Nanobody mutations against a DNA ligase BRCT domain

A proline, rigid and nonpolar after three flexible glycines, stands out in the N-terminal loop of the target, the BRCT domain of DNA ligase from Pelotomaculum thermopropionicum. Every structure and binding outcome here comes from computation, with nothing measured.

Target: EGGGPLNGKVFVLTGVLKDFSRQQAQELIESLGGRISSSVSRNTDFVVAGENPGSKYEKALTLGVKILDENEFRELTGRK

Starting nanobody: EVQLVESGGGLVQAGGSLRLSCVASGISISTHTLAWYRQPPGNERDWVATIEGERTSYADSVKGRFTVSRDNAKNTLYLQMNSLEPEDTATYYCWDLQNIIWGQGTLVTVSS

Modelled complex:
Amino acid sequence: EGGGPLNGKVFVLTGVLKDFSRQQAQELIESLGGRISSSVSRNTDFVVAGENPGSKYEKALTLGVKILDENEFRELTGRK
Amino acid sequence: EVQLVESGGGLVQAGGSLRLSCVASGISISTHTLAWYRQPPGNERDWVATIEGERTSYADSVKGRFTVSRDNAKNTLYLQMNSLEPEDTATYYCWDLQNIIWGQGTLVTVSS
């Protein structure tokens, strides 16, 4: 059954995470009920920004989408 | 200062029950998404249950045995755990999505 603490939340990943591959981060988010999108929009709930983030980071700032760094992502998802 | 403080853990025999509490301070939890996670010894934190408004959801391993609830007047989240099994042994943490914060944890040990 769908469910979990991130149910209904839309995530975009940008930049490079130190402790997660993109696939690992995606699988973790999805295991907790979240979804991944390839682009940032006003419907995006979180942008997870690793090192050297690109234009998706800038778009999140412009649209007022909440941006998480890798440590905040770990806290959000219960890792570490 | 925002804090979540868990309590109610302890040693219990298999088949027994415990009720965990998580008291929030510095924030109101009434509109928040709240969850319980647990961390078995030597393992990652695993999701247990979530409450948002009146909706609840549960991990398959605890469905039918655990019930999450909250008392907004006391700013407290609860986890009622029944029919406990040794596999439920873990440190239990409460969690708040909106503030991205965790409690300090309360240890539950279930013995045969």
């Amino acid at each position: 059954e769908g469910g979990g603490p991130l149910n209904g939340k839309v995530f975009v990943l940008t930049g490079v995470l130190k402790d997660f591959s993109r696939q690992q981060a995606q699988e973790l988010i999805e295991s907790l009920g979240g979804r991944i999108s390839s682009s940032v929009s006003r419907n995006t709930d979180f942008v997870v920004a690793g090192e050297n983030p690109g234009s998706k980071y800038e778009k999140a700032l412009t649209l007022g989408v909440k941006i998480l760094d890798e440590n905040e992502f770990r806290e959000l998802t219960g890792r570490k | 200062e925002v804090q979540l403080v868990e309590s109610g853990g302890g040693l219990v025999q298999a088949g027994g029950s415990l009720r965990l509490s998580c008291v929030a301070s510095g924030i109101s939890i009434s509109t928040h998404t709240l969850a319980w996670y647990r961390q078995p010894p030597g393992n990652e934190r695993d999701w247990v249950a979530t409450i948002e408004g009146e909706r609840t959801s549960y991990a398959d391993s605890v469905k039918g045995r655990f019930t999450v609830s909250r008392d907004n007047a006391k700013n407290t989240l609860y986890l009622q755990m029944n029919s406990l099994e040794p596999e439920d042994t873990a440190t239990y943490y409460c969690w708040d999505l909106q503030n991205i914060i965790w409690g300090q944890g309360t240890l539950v040990t279930v013995s045969s």

Numbering runs sequentially along each chain, not by an antibody scheme. Mutated residues are the binder's, and the residues they touch are the target's. Each variant is built on and compared with the reference, the best design so far.

Q: S57 in CDR2 grazes G4, and Q98 in CDR3 has no stable contact. Does S57Y/Q98D make the binder less sticky?

A: Yes, less sticky, by prediction. Y57 rests on G3 and N7 and hydrogen-bonds to N7, while D98 stays free. Binder R45 now approaches target K80, a possible repulsion.

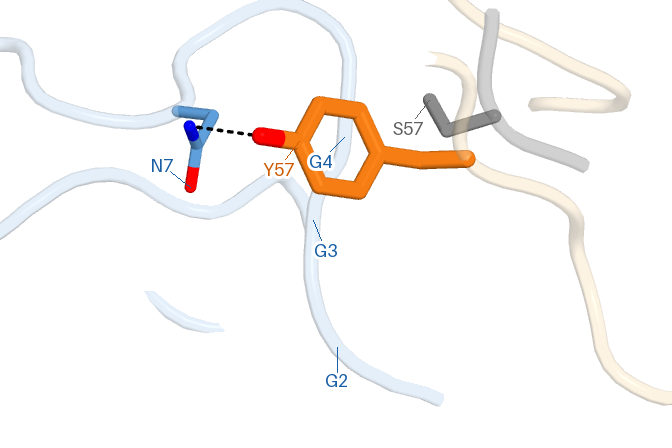
S57Y beside target G3, G4 and N7, with the old side chain gray, the new orange and the target blue. These views use one predicted model apiece and draw its polar contacts as dashes; the text follows the consensus of the predictions, so the two can differ.

Q: In CDR3, W95 covers P5 and L76 and hydrogen-bonds to the L76 backbone, while I100 lies against E75 and L76. How would W95F/I100E shift binding?

A: It is predicted to weaken greatly, with no reliable pose. Phenylalanine lacks tryptophan's hydrogen-bond donor, and glutamate may repel E75.

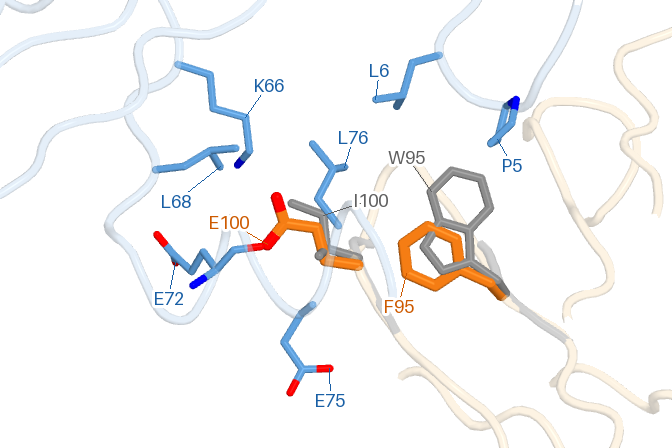
W95F/I100E laid onto the reference pose, near target P5, E75 and L76.

Q: L97 in CDR3 brushes P5, L6, K9, F46 and L76, and I100 meets E75 and L76. What's the likely effect of L97I/I100L?

A: A large predicted loss, and the placement becomes uncertain. Both swaps keep the hydrophobicity, so side-chain shape probably matters somewhere in this pair.

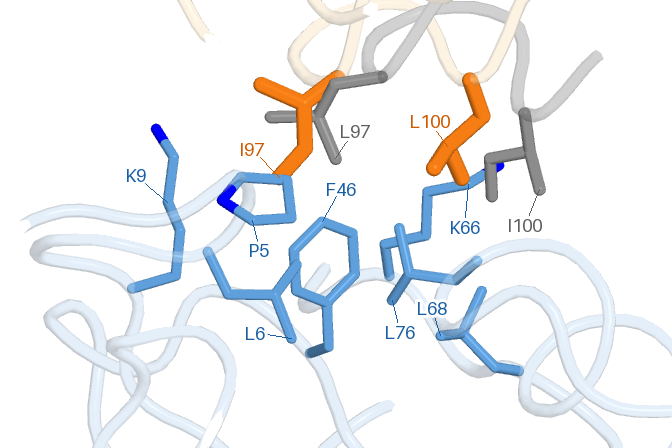
L97I/I100L near target L6, F46 and L76.

Q: S57 skims G4, and I100 rests on E75 and L76. Is the S57F/I100H variant less sticky?

A: Yes, much less in the model, which finds no convincing pose. A polar ring may fit poorly against L76, though F57 could contribute.

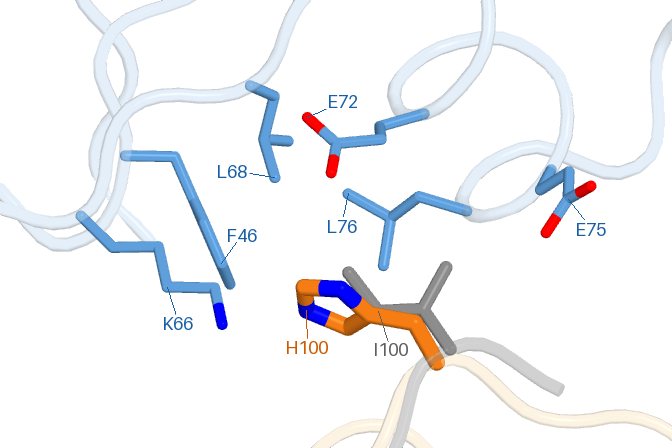
I100H near target E72, E75 and L76.

Q: T50 in CDR2 touches P5, L97 skirts the patch around F46, and I100 meets E75 and L76. How would binding shift with T50S/L97E/I100Y?

A: Computed binding weakens sharply, leaving no dependable pose. Charge beside a largely nonpolar patch and extra bulk at 100 are both plausible causes.

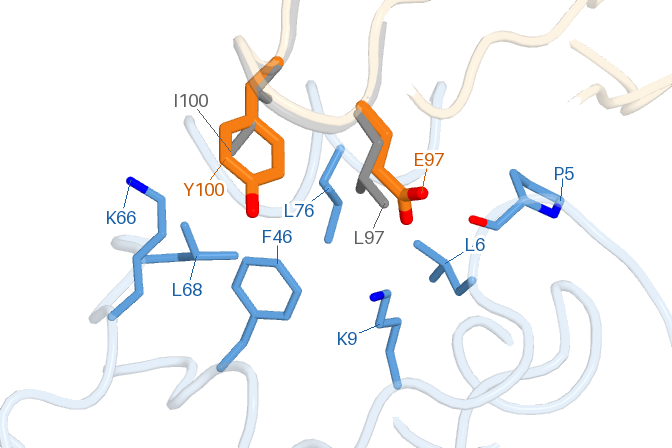
L97E/I100Y laid onto the reference pose, near target K9, F46 and L76.

Q: S28 in CDR1 has no lasting contact, and S57 grazes G4. What should we expect from S28M/S57Y?

A: No real change is predicted, so the reference stays. M28 remains free, while Y57 again meets G3 and hydrogen-bonds to N7. An added hydrogen bond need not pay, perhaps because it only replaces one with water.

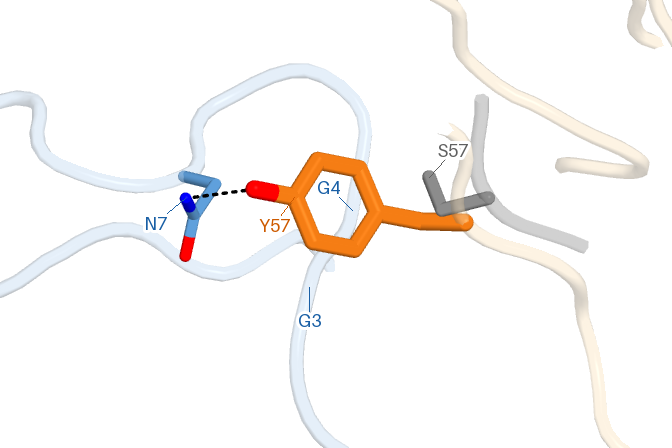
S57Y beside target G3, G4 and N7.

Q: Neither T56 in CDR2 nor N99 in CDR3 steadily touches the target. Does T56L/N99H reduce stickiness?

A: Yes, the prediction is weaker. Neither new residue engages the target, so contacts do not explain this.

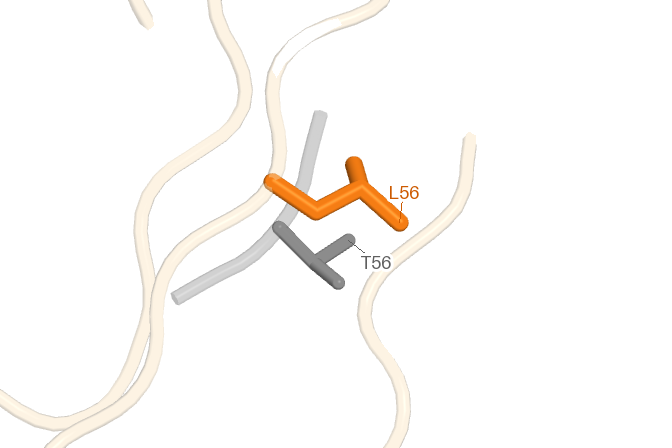
T56L, with no target residue close enough to draw.

Q: T33 in CDR1 brushes P5, and W95 spans P5 and L76. How would binding respond to T33V/W95V?

A: It is expected to weaken greatly, and no clear pose emerges. Valine probably cannot replace the indole's broad surface, and it has no side-chain donor for the L76 backbone.

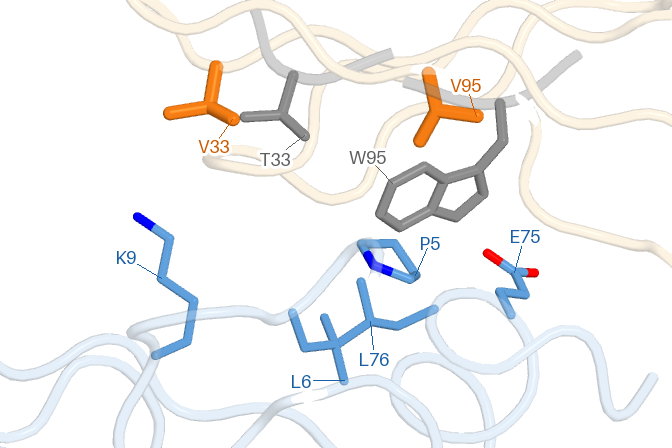
T33V/W95V near target P5, L6 and L76.

Q: A35 in CDR1 lightly touches P5, as S57 does G4 and L97 the F46 patch. What's the likely effect of A35M/S57R/L97T?

A: A large modelled loss, without a trustworthy pose. Methionine may crowd P5 and threonine offers less nonpolar surface, but the three effects cannot be separated.

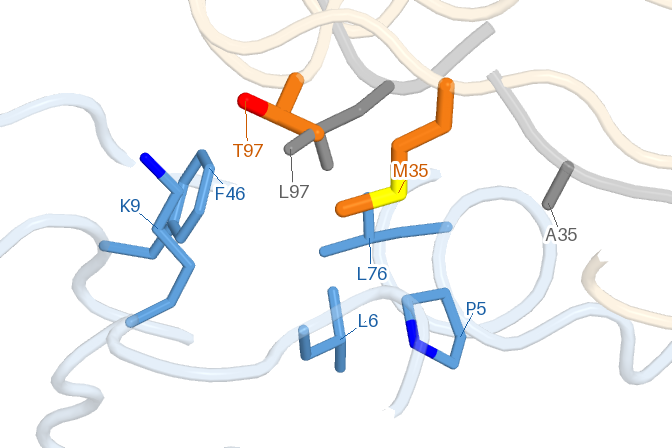
A35M/L97T near target P5, F46 and L76.

Q: T50 lies against P5, while S28 and Q98 hold no stable contacts. With S28N/T50V/Q98D, is the binder less sticky?

A: No, it is predicted to be stickier, and this becomes the reference. V50 covers both G4 and P5, while N28 and D98 stay free. A methyl replacing a hydroxyl plausibly suits the proline ring, though the valine is not tested alone.

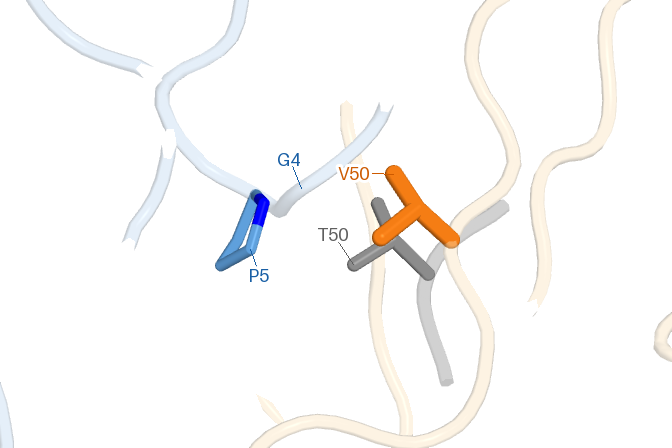
T50V against target G4 and P5.

Q: T33 grazes P5, and V50 covers G4 and P5. How would T33I/V50T shift binding?

A: Predicted binding falls steeply. I33 only brushes P5 and K9, T50 loses G4, and binder W95 loses its hydrogen bond to the L76 backbone. Poorer packing at 50 may unsettle the wider interface, although I33 could share responsibility.

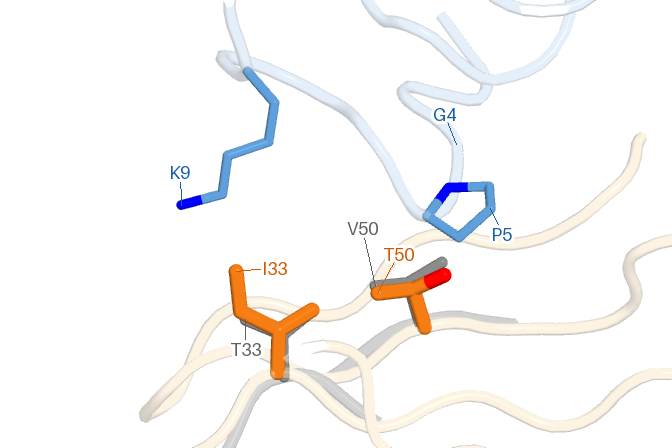
T33I/V50T near target G4, P5 and K9.

Q: T56 and N99 still lack steady contacts. What's the likely effect of T56L/N99P?

A: A predicted gain, giving a new reference. Neither residue gains a contact. Proline might stiffen CDR3 usefully, since T56L fared worse alongside histidine, but that was on a different background.

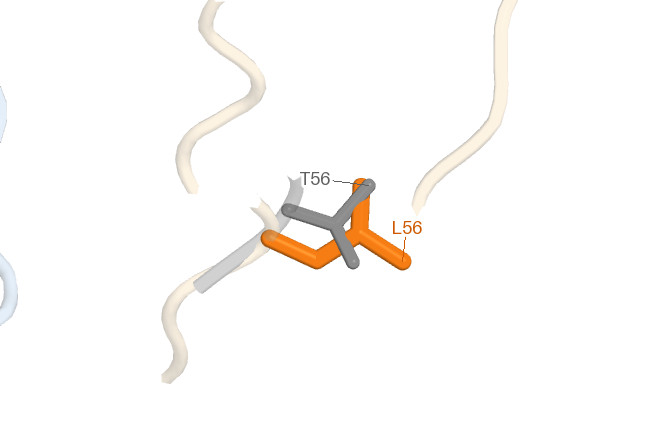
T56L, with no target residue within drawing range.

Q: V50 covers G4 and P5, and D98 by now forms a salt bridge with K66. Does V50Y/D98E make the binder less sticky?

A: No, stickier in the model, and both mutations carry forward. Y50 keeps the packing and hydrogen-bonds to the G4 backbone, binder E52 gains a hydrogen bond to N7, and E98 only grazes K66. Glycine leaves its backbone accessible, which probably suits a ring tipped with a hydroxyl.

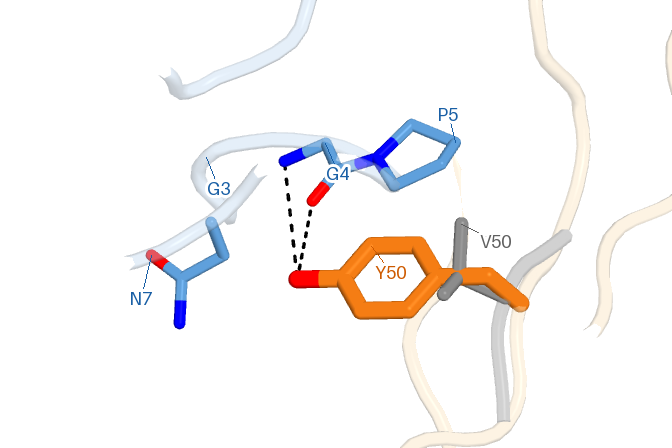
V50Y beside target G4, P5 and N7.

Q: In CDR2, Y50 holds G4 and P5, E52 hydrogen-bonds to N7, and R55 skims N7. How would binding shift with Y50T/E52L/R55S?

A: It is expected to weaken greatly. T50 still touches G4 and P5, but both hydrogen bonds vanish, and L52 and S55 sit idle. Binder A35 and Y37 leave P5 and W95 leaves L6, losses that a new bond from binder S57 to the G4 backbone apparently cannot offset.

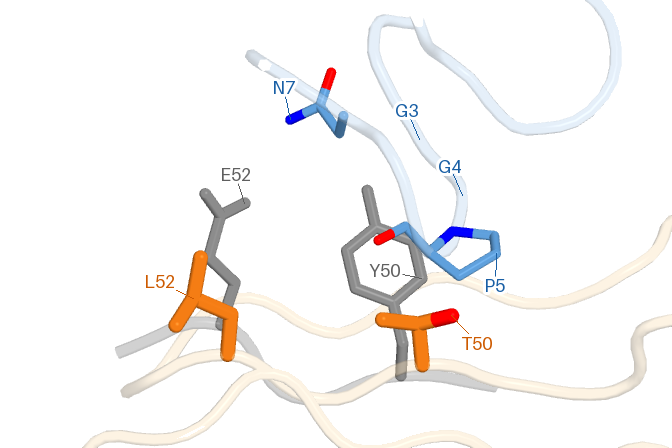
Y50T/E52L near target G4, P5 and N7.

Q: T31 in CDR1 has no stable contact, and Y50 grips G4 and P5. What's the likely effect of T31D/Y50T?

A: A predicted loss. D31 stays free, and T50 keeps the packing without the hydrogen bond. Binder S57 again bonds to G4, while A35 leaves P5 and W95 leaves L6. The repetition suggests that tyrosine helps seat the whole target loop.

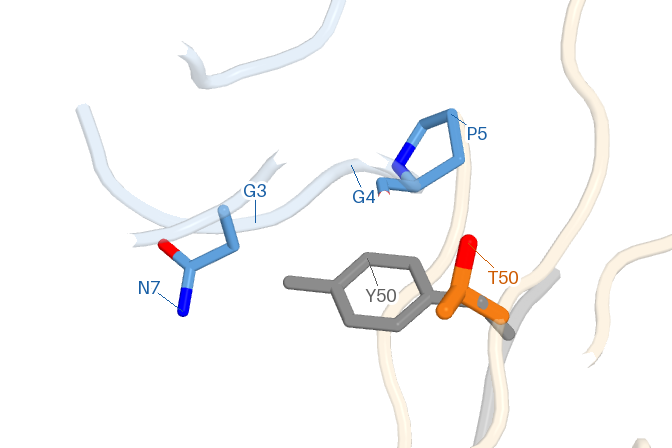
Y50T beside target G4, P5 and N7.

Q: T33 grazes P5, E52 bonds to N7, and L97 brushes L6, K9, F46 and L76. Is T33Y/E52T/L97R less sticky?

A: Yes, far less by prediction. Y33 only skims P5, and T52 loses N7. R97 hydrogen-bonds to the P5 backbone but brings positive charge near K9, a likely penalty. Binder Y50 also loses its bond to G4.

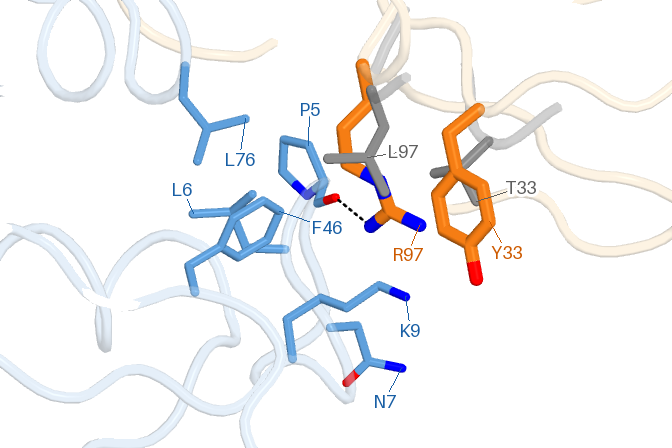
T33Y/L97R near target P5, K9 and F46.

Q: T33 brushes P5, and I100 rests on E75 and L76. How would T33I/I100L shift binding?

A: Computed binding hardly shifts, and the reference stays. L100 keeps both contacts, and I33 grazes P5 and K9. Binder W47 gains target S31 and L32, while binder E52 loses N7. Both mutations seem tolerable here, pointing suspicion at their earlier partners, L97I and V50T, although the backgrounds differ.

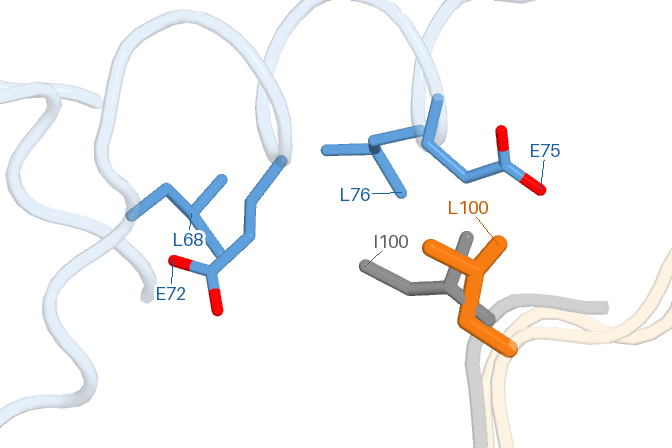
I100L near target L68, E75 and L76.

Q: Y50 holds G4 and P5, W95 covers P5 and L6 while bonding to the L76 backbone, and I100 meets E75 and L76. What's the likely effect of Y50T/W95I/I100M?

A: A large predicted loss, with no settled pose. Removing two aromatic rings and their hydrogen bonds probably leaves P5 poorly enclosed.

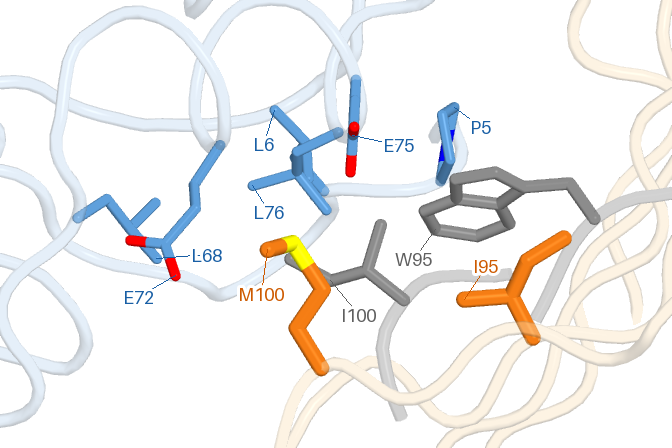
W95I/I100M near target P5, L6 and L76.

The best design is the V50Y/D98E variant, which differs from the start by S28N/T50Y/T56L/Q98E/N99P. It is predicted to bind far better than the start, with a confidently modelled interface.

Final nanobody: EVQLVESGGGLVQAGGSLRLSCVASGINISTHTLAWYRQPPGNERDWVAYIEGERLSYADSVKGRFTVSRDNAKNTLYLQMNSLEPEDTATYYCWDLEPIIWGQGTLVTVSS

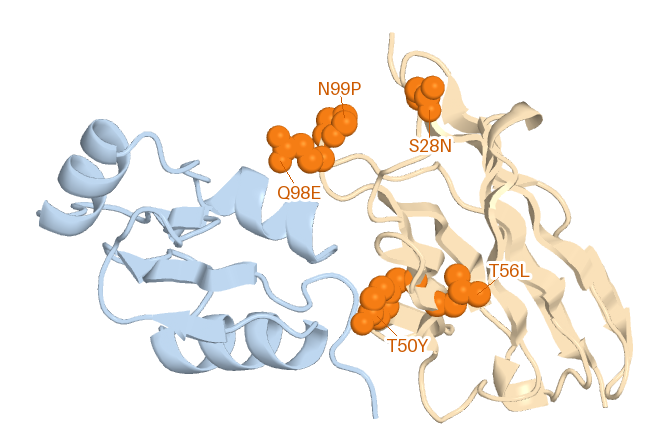
The final complex, with the target pale blue, the binder pale orange and side chains that differ from the start as orange spheres.

The predictions favor enclosing target P5 with binder A35, Y37, W47, Y50 and W95, mostly aromatic residues. Tyrosine at 50 and tryptophan at 95 combine packing with hydrogen bonds to the target backbone, at G4 and L76 respectively, and binder E52 adds one to N7.

At the target's C-terminal end, they favor an aliphatic residue at binder position 100, isoleucine or leucine, against E75 and L76. The binder's framework supplies the rest: W102 bonds to the E75 backbone, R45 bonds through its backbone to R79, and E44 and K63 form salt bridges with target R79 and E1.

They disfavor shrinking binder W95, returning position 50 to threonine, replacing L97, especially with a charged residue, and putting charged or aromatic residues at 100. Every variant carried several mutations, so each of these preferences remains an inference.